A protein surface that mixes exposed hydrophobic side chains with acids and bases poses a double problem: a binder has to cover the greasy parts while accommodating the charges beside them. The target here, a lectin from Pseudomonadota, presented such a site across its strands and loops. All structures and binding effects described here were computed, not measured.

Target sequence: MTNTLTPGQSLSKTQSIRSNNNGYELVLQEDGNLVLYRTIDMKALWASGTNGKAASRVIMQGDGNLVLYGYENHCSNPLWSSNTADHPSSYLILQDDGNLVIYYPKDPTWSSNTAS

Starting minibinder, 86 residues: QDPDFDYGKGKAGRRKPEDFRKRLAEANQLLADPNGDPAVITRMLNELLKEVKKAASHYPEFAKRMELRLDELLKQAEVLALAQAQ

The two are predicted to dock like this:
């Protein structure tokens, strides 16, 4: 199980990444919601809020934007994004402290604020 | 802001997701002890799984997530039992 999405990598429905300590998991659910869970009790810590939408996959794009795309427009319809474009080569990491962070190779651009 | 909550609170639900979460955390803590009793843990997990399945009509996404996690923990309990039997 990997803890990152690097440029060009994606999650399809039911796929996930997990922190290295296995304490946290980010999953794109069948209902279309992208959810960060604490694994000891499966408490949801953060979500994209896209449940009920026709989500297809979430992509860590080369431009630094993390984008959840819908299925009905052949992955061309964004349902949610981190709004972090113009940060080329950024990567997403789910940290062992439970924080979900996109790093532009020098500085973070967004987090879920779920560090324990 | 509980994103795993399907529709607020269950109308006829007796058990809330929080009750299942507390029992899952307890099972995880027991599995973290290498001297834990895997037969006790397995019974605990199977009882929880039965109750989660009963709740599935009221909390379908929660039940799906819990069943997947409980299946993982049941496998961990099996590994613990095999390691202790050797």
């Amino acid at each position: 199980m990997t803890n990152t999405l690097t440029p060009g990598q994606s999650l399809s429905k039911t796929q996930s990444i997990r922190s290295n300590n296995n304490g946290y998991e980010l999953v794109l659910q069948e209902d279309g919601n992208l959810v960060l869970y604490r694994t000891i009790d499966m408490k949801a810590l953060w979500a994209s809020g896209t449940n009920g939408k026709a989500a297809s996959r979430v992509i860590m794009q080369g431009d630094g934007n993390l984008v959840l795309y819908g299925y009905e427009n052949h992955c061309s319809n964004p349902l949610w994004s981190s709004n972090t474009a113009d940060h080329p080569s950024s990567y997403l990491i789910l940290q062992d402290d439970g924080n979900l962070v996109i790093y532009y190779p020098k500085d973070p651009t967004w987090s879920s604020n779920t560090a324990s | 802001q509980d994103p795993d909550f399907d529709y607020g609170k269950g109308k006829a639900g007796r058990r809330k997701p929080e009750d299942f979460r507390k029992r899952l955390a307890e099972a995880n803590q027991l599995l973290a002890d290498p001297n834990g009793d895997p037969a006790v843990i397995t019974r605990m997990l199977n009882e929880l799984l039965k109750e989660v399945k009963k709740a599935a009509s009221h909390y379908p996404e929660f039940a799906k997530r819990m069943e997947l996690r409980l299946d993982e923990l049941l496998k961990q309990a099996e590994v613990l039992a095999l390691a202790q039997a050797q």

In the starting model, the binder's first helix lay along the target from Ile40 to Lys43. Its third helix covered the target's Tyr37 and Met42 and met the charges of Arg18, Glu30 and Asp31. Every change below was made in the binder, and each variant was compared with the working design, the best found up to that point.

Pro3→Val left the modelled interaction about the same. This loop proline had no consistent partner, whereas valine rested against the target's Ala44. The added contact brought no evident benefit, and proline stayed.

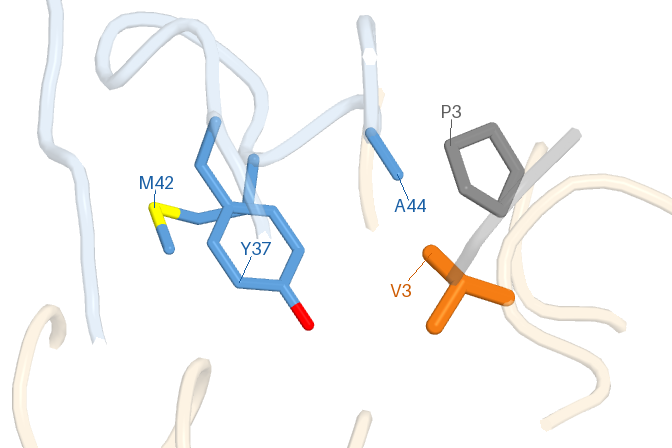
Pro3→Val, with the old binder laid onto the new pose, showing the old side chain in gray, the new in orange and target Tyr37, Met42 and Ala44 in blue. In every panel, a dashed line is a polar contact in that particular model; the discussion ignores those that don't recur across predictions.

Glu61→Met was favored by the calculation and entered the working design. On the third helix, glutamate had placed its negative charge close to the target's Asp31. Methionine lay against the same residue without a charge, so relief of repulsion was probably part of the gain.

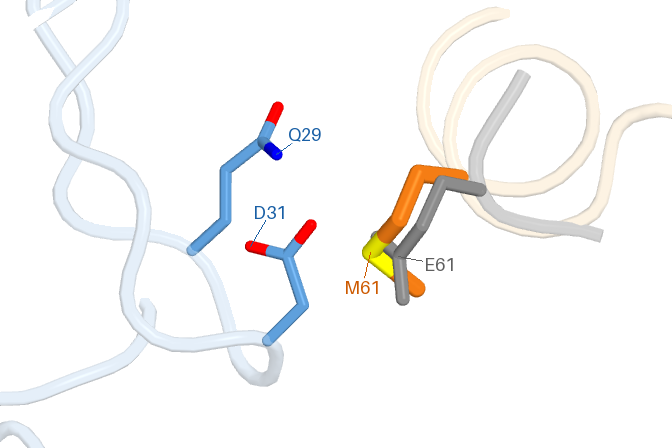
Glu61→Met beside target Gln29 and Asp31.

Arg65→Met/Glu72→Leu was strongly disfavored. Both changes removed salt bridges from the third helix: Arg65 had paired with the target's Glu25 while touching its Val27 and Tyr37, and Glu72 had paired with its Arg18. The variant could not be placed reliably, and the effects of the two changes could not be separated.

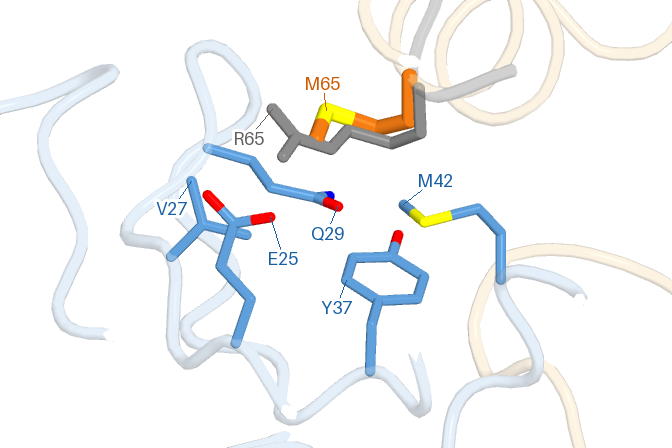
Arg65→Met with target Glu25, Val27, Gln29, Tyr37 and Met42.

Leu24→Ile was expected to hurt. From the first helix, leucine had spanned the target's Ile40, Asp41 and Met42, but isoleucine reached only Asp41. The binder's Asp4 also lost touch with the target's Ala44. Since the two side chains are isomers, shape probably mattered here as well as hydrophobicity.

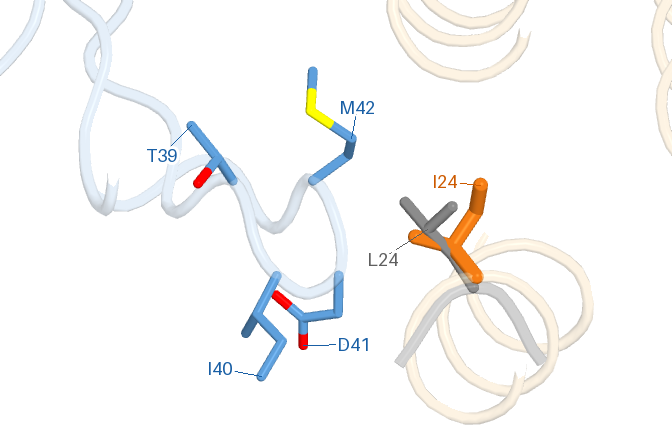
Leu24→Ile beside the target stretch from Thr39 to Met42.

Arg21→Gln made no appreciable difference to the prediction and was not kept. This first-helix arginine had lain along the target's Asp41, Met42 and Lys43. Glutamine retained the Asp41 contact and hydrogen-bonded to the Met42 backbone, suggesting that a positive charge was not essential.

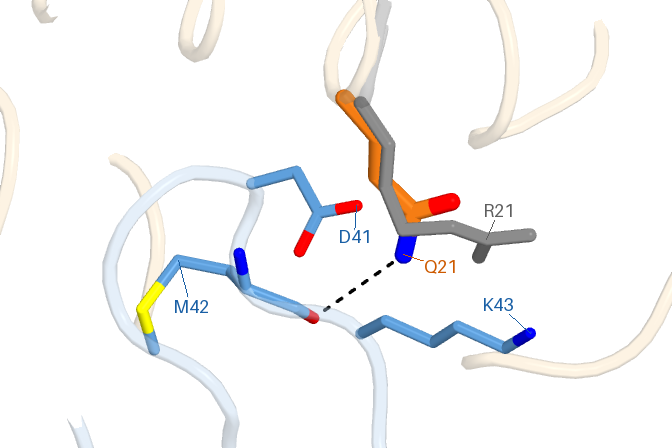
Arg21→Gln with target Asp41, Met42 and Lys43.

With Leu24→Tyr/Met61→Glu, the modelled interaction became much weaker. Tyrosine touched the same residues as leucine, while glutamate returned a negative charge to the neighborhood of the target's Asp31. The binder's Ala25 and Arg69 lost their hydrogen bonds to the target backbone at Ile40 and Thr39, although Arg69 gained a salt bridge to the target's Glu25. Repulsion and displacement by the larger ring may both have contributed.

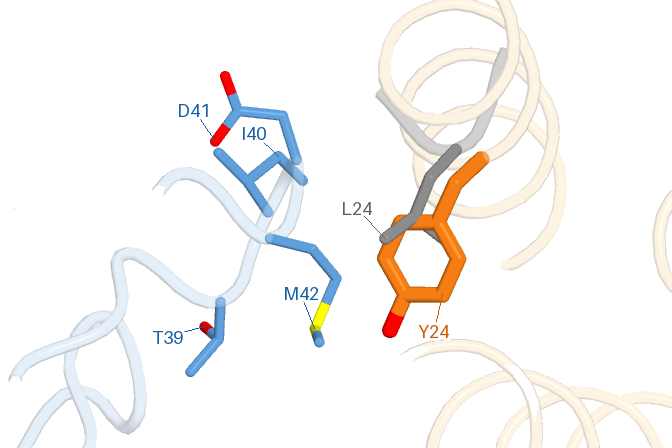
Leu24→Tyr with target Thr39, Ile40, Asp41 and Met42.

Arg21→Lys was expected to hurt badly. Arginine's contacts with the target's Asp41, Met42 and Lys43 gave way to a complex too uncertain to interpret. Preserving the charge was evidently not enough, and the contacts did not explain why lysine fared so much worse than glutamine.

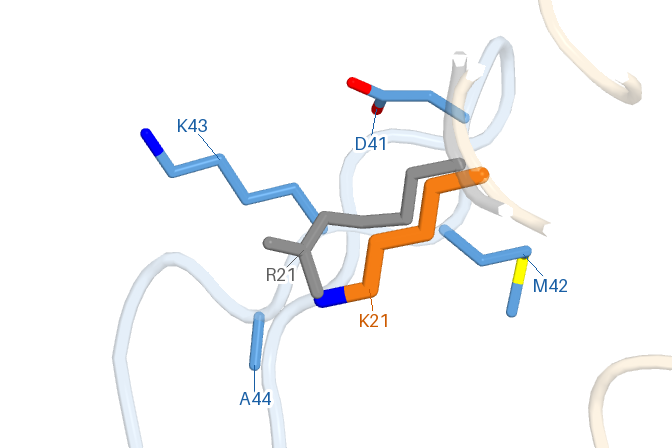
Arg21→Lys beside the target stretch from Asp41 to Ala44.

Asn28→Asp was heavily disfavored by the calculation. On the first helix, asparagine had both touched the target's Ile40 and hydrogen-bonded to its backbone. Aspartate still touched it but lost the bond, and the binder's Asp4 left the target's Ala44. A likely reason was that a carboxylate, unlike an amide, cannot donate a hydrogen bond.

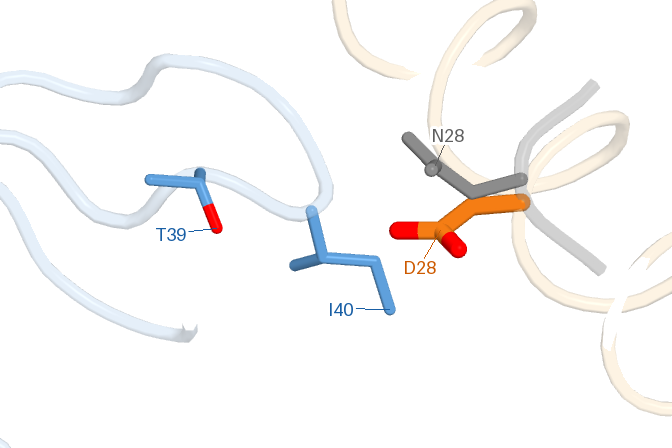
Asn28→Asp beside target Thr39 and Ile40.

Leu24→Asn/Asn28→Val greatly weakened the modelled interaction, and no dependable binding arrangement emerged. A polar group replaced the leucine that had covered the target's Ile40 through Met42, while valine had no side-chain donor for the Ile40 backbone. Either loss could have been responsible.

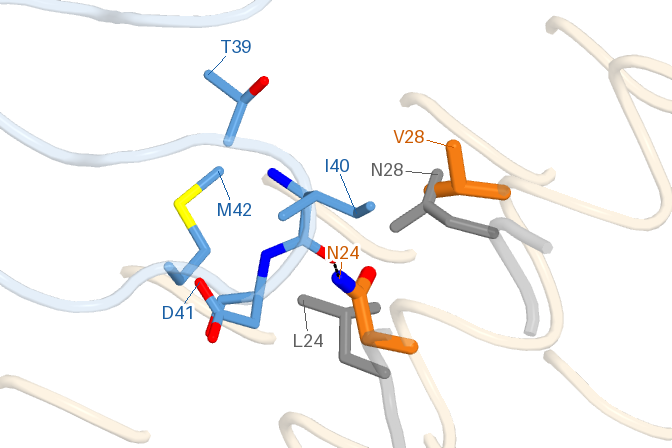
Leu24→Asn/Asn28→Val with target Thr39 through Met42.

Arg21→Trp/Ala25→Tyr was also strongly disfavored. Tryptophan kept contact with the target's Asp41 and Lys43 but not Met42. Tyrosine touched the target's Ile40 without the backbone-to-backbone hydrogen bond that alanine had made, and the binder's Pro3 and Asp4 both came away from the target's Ala44. The added bulk may have shifted the first helix.

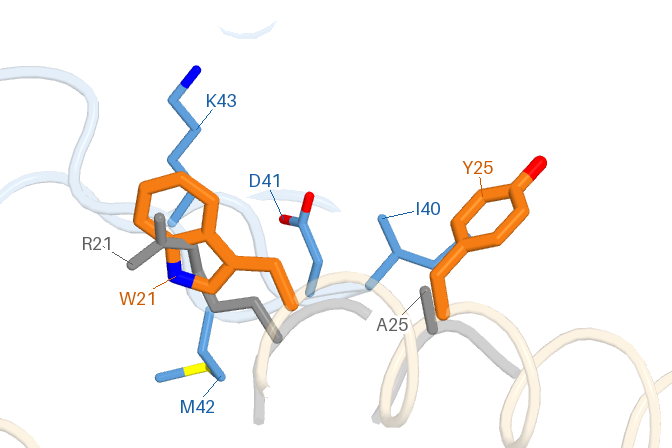
Arg21→Trp/Ala25→Tyr with target Ile40 through Lys43.

Asp19→Ala was expected to help, and it joined Met61 in the working design. Neither residue at this first-helix position made a lasting target contact, although the binder's Arg65 now reached the target's Met42. The benefit was presumably indirect, perhaps reflecting alanine's greater preference for helices, but the contacts did not establish a cause.

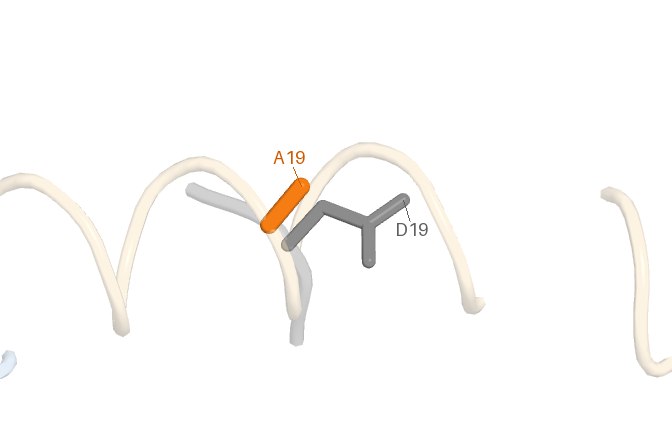
Asp19→Ala, with no target residue near enough to be drawn.

Met61→Leu made the modelled interaction much weaker. In the working design, methionine now lay against both Gln29 and Asp31 of the target, whereas leucine touched only Asp31. Being uncharged was therefore insufficient, and methionine's longer, flexible, unbranched chain probably fitted this surface better.

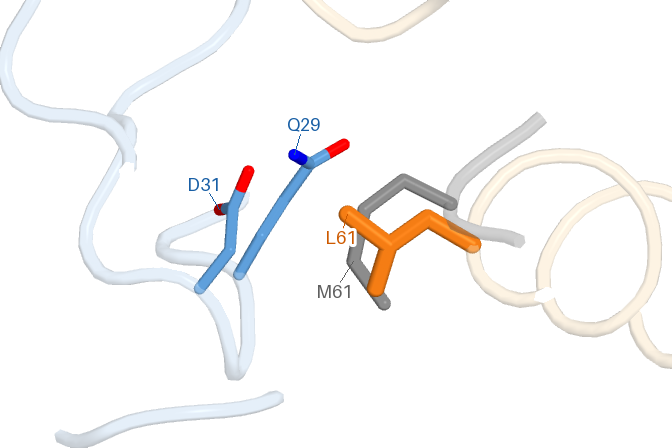
Met61→Leu beside target Gln29 and Asp31.

Phe5→Lys/Glu72→Asn was sharply disfavored, leaving the binder's position unresolved. The loop phenylalanine had only grazed the target's Asp31, Asn33 and Asn51, while the glutamate had formed a salt bridge with its Arg18. Losing that bridge was a plausible cause, though this pair of changes could not prove it.

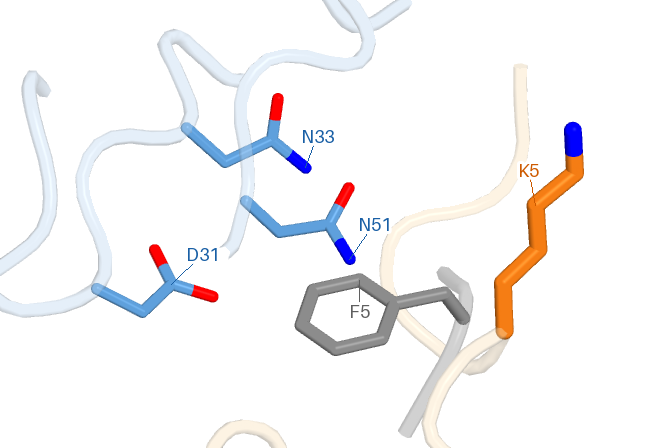
Phe5→Lys with target Asp31, Asn33 and Asn51.

Phe5→Lys/Arg69→Ser was expected to hurt greatly. Lysine found no stable partner in place of phenylalanine's glancing contacts. On the third helix, serine still touched the target's Met42 and removed a positive charge from beside its Arg18, which might have seemed helpful. The contacts offered no clear explanation for so large a loss.

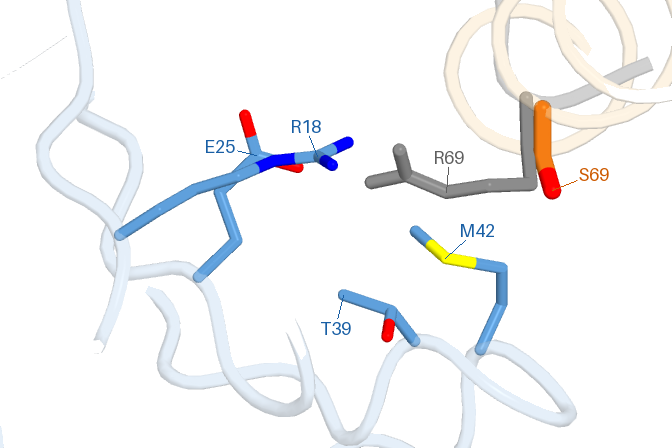
Arg69→Ser with target Arg18, Glu25, Thr39 and Met42.

Glu72→Phe was strongly disfavored by the calculation. The salt bridge to the target's Arg18 disappeared, and the ring made no persistent contact in return. This single change pointed to the value of that charge pair, whose loss could also have harmed the earlier variants carrying leucine or asparagine here.

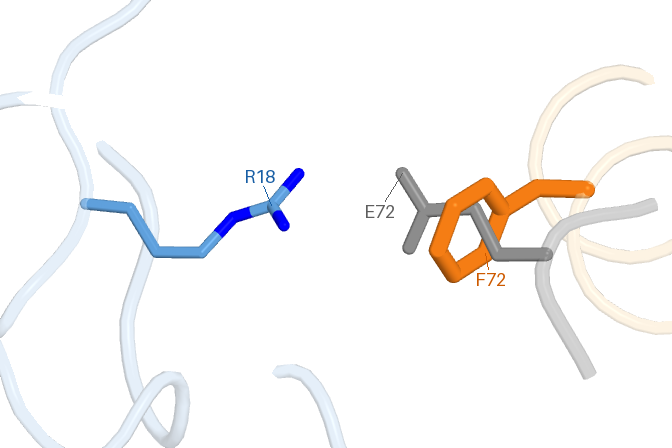
Glu72→Phe with target Arg18.

Asn28→Ser/Arg65→Met strengthened the modelled interaction, and both changes entered the working design. Serine, whose hydroxyl can act as a donor, preserved the contact with the target's Ile40 and the hydrogen bond to its backbone. Methionine gave up the salt bridge to the target's Glu25 but kept Val27, Tyr37 and Met42 and added Gln29, plausibly suiting this largely hydrophobic patch. Neither change could be credited alone, but the result suggested that Glu72→Leu had been the main liability when it was paired with Arg65→Met.

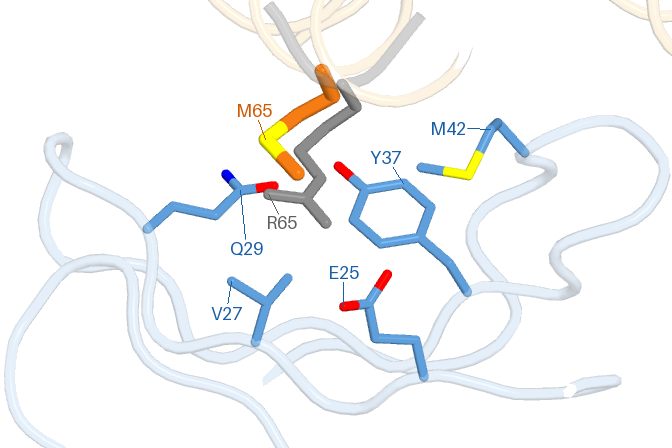
Arg65→Met among target Glu25, Val27, Gln29, Tyr37 and Met42.

Pro3→Tyr/Phe5→Gly was roughly neutral in the calculation and was not carried forward. Proline by now touched the target's Ala44, Leu45 and Trp46; tyrosine added its Ala47 and a hydrogen bond from the binder backbone to its Asn33. Phenylalanine had rested on the target's Asn51, whereas glycine only skimmed Asn33 and Asn51. A gain and a loss may have cancelled, or neither may have mattered much.

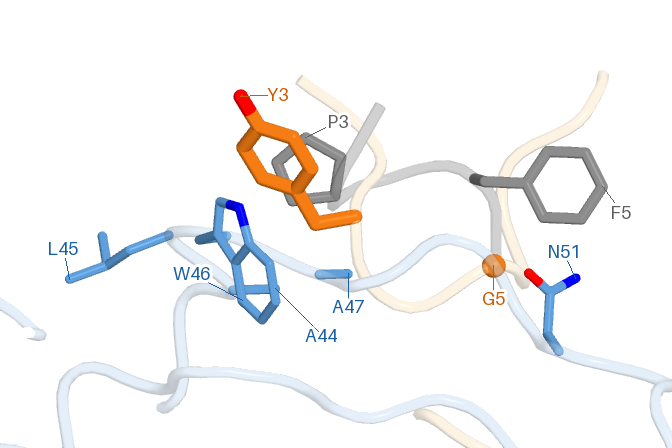
Pro3→Tyr/Phe5→Gly with target Ala44 through Ala47 and Asn51.

Met61→Glu was expected to hurt severely. Methionine had covered the target's Gln29 and Asp31, and with glutamate restored there was no trustworthy model of the complex. This supported the inference that an acid was poorly suited to a place beside Asp31.

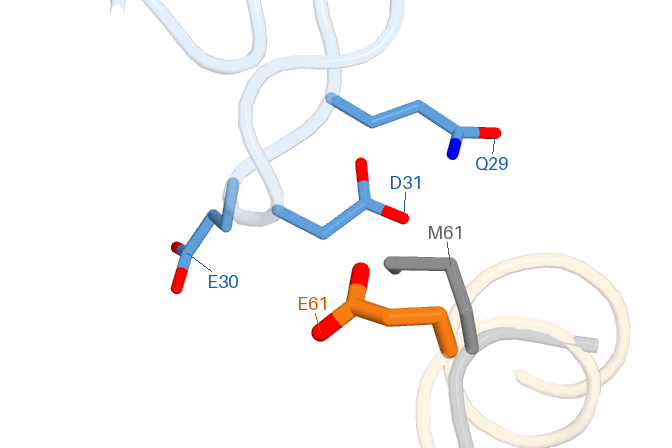
Met61→Glu, with the variant laid onto the earlier design's pose, beside target Gln29, Glu30 and Asp31.

Phe5→Gly/Phe62→Trp was heavily disfavored and gave no reliable placement. Phe5 had touched the target's Asn51, while Phe62, on the third helix, had no regular target contact. Because glycine had been tolerated alongside Tyr3, tryptophan may have disturbed the binder's own packing, but that change was not tested alone.

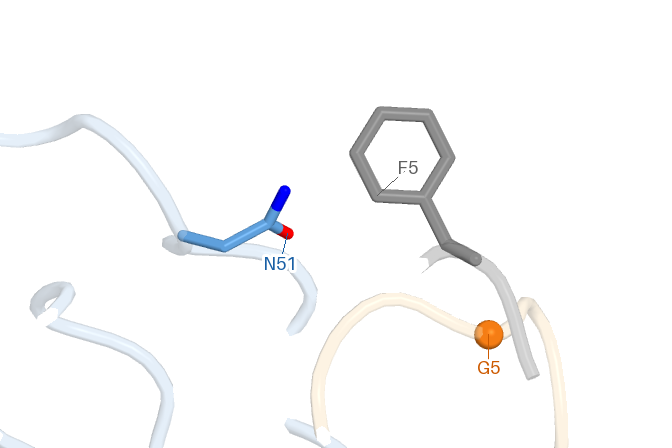
Phe5→Gly with target Asn51.

The best design overall carried Asp19→Ala/Asn28→Ser/Glu61→Met/Arg65→Met. The calculation favored it over the start by a wide margin and predicted its interface with confidence.

Final sequence: QDPDFDYGKGKAGRRKPEAFRKRLAEASQLLADPNGDPAVITRMLNELLKEVKKAASHYPMFAKMMELRLDELLKQAEVLALAQAQ

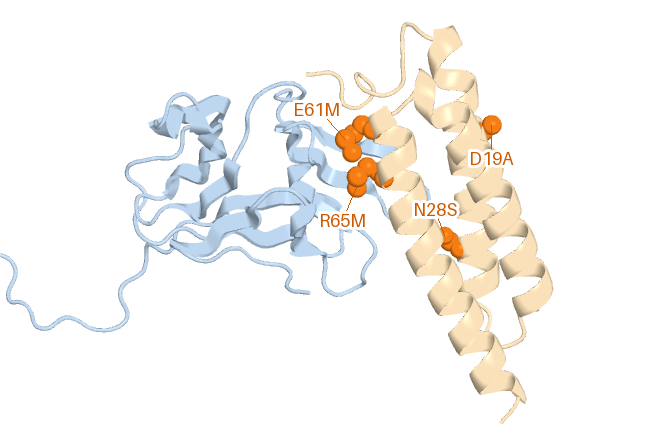
The final complex, with the target in pale blue, the binder in pale orange and the side chains that differ from the start as orange spheres.

Taken together, the predictions favored a binder whose first helix fitted closely along the target's Ile40 to Lys43. That meant leucine at binder position 24, a small neutral hydrogen-bond donor such as serine or asparagine at 28, and arginine or glutamine at 21, with Ala25 bonding backbone to backbone. Away from the interface, alanine was preferred to aspartate at 19.

On the third helix, they favored methionine at 61, against the target's Gln29 and Asp31, and glutamate at 72, opposite its Arg18. Methionine at 65, favored together with Ser28, covered the target's Val27, Tyr37 and Met42. The binder's Met66 and Arg69 also met that target methionine, and its Lys64 paired with the target's Glu30, though none of these was tested alone. The binder's amino-terminal loop added peripheral contacts and tolerated some variation.

The predictions argued against acids at binder positions 28 and 61, against giving up the acid at 72, and against aromatic rings at 21 and 25 together. They also warned against assuming that similar residues are interchangeable: lysine at 21, isoleucine at 24 and leucine at 61 all weakened the modelled interaction.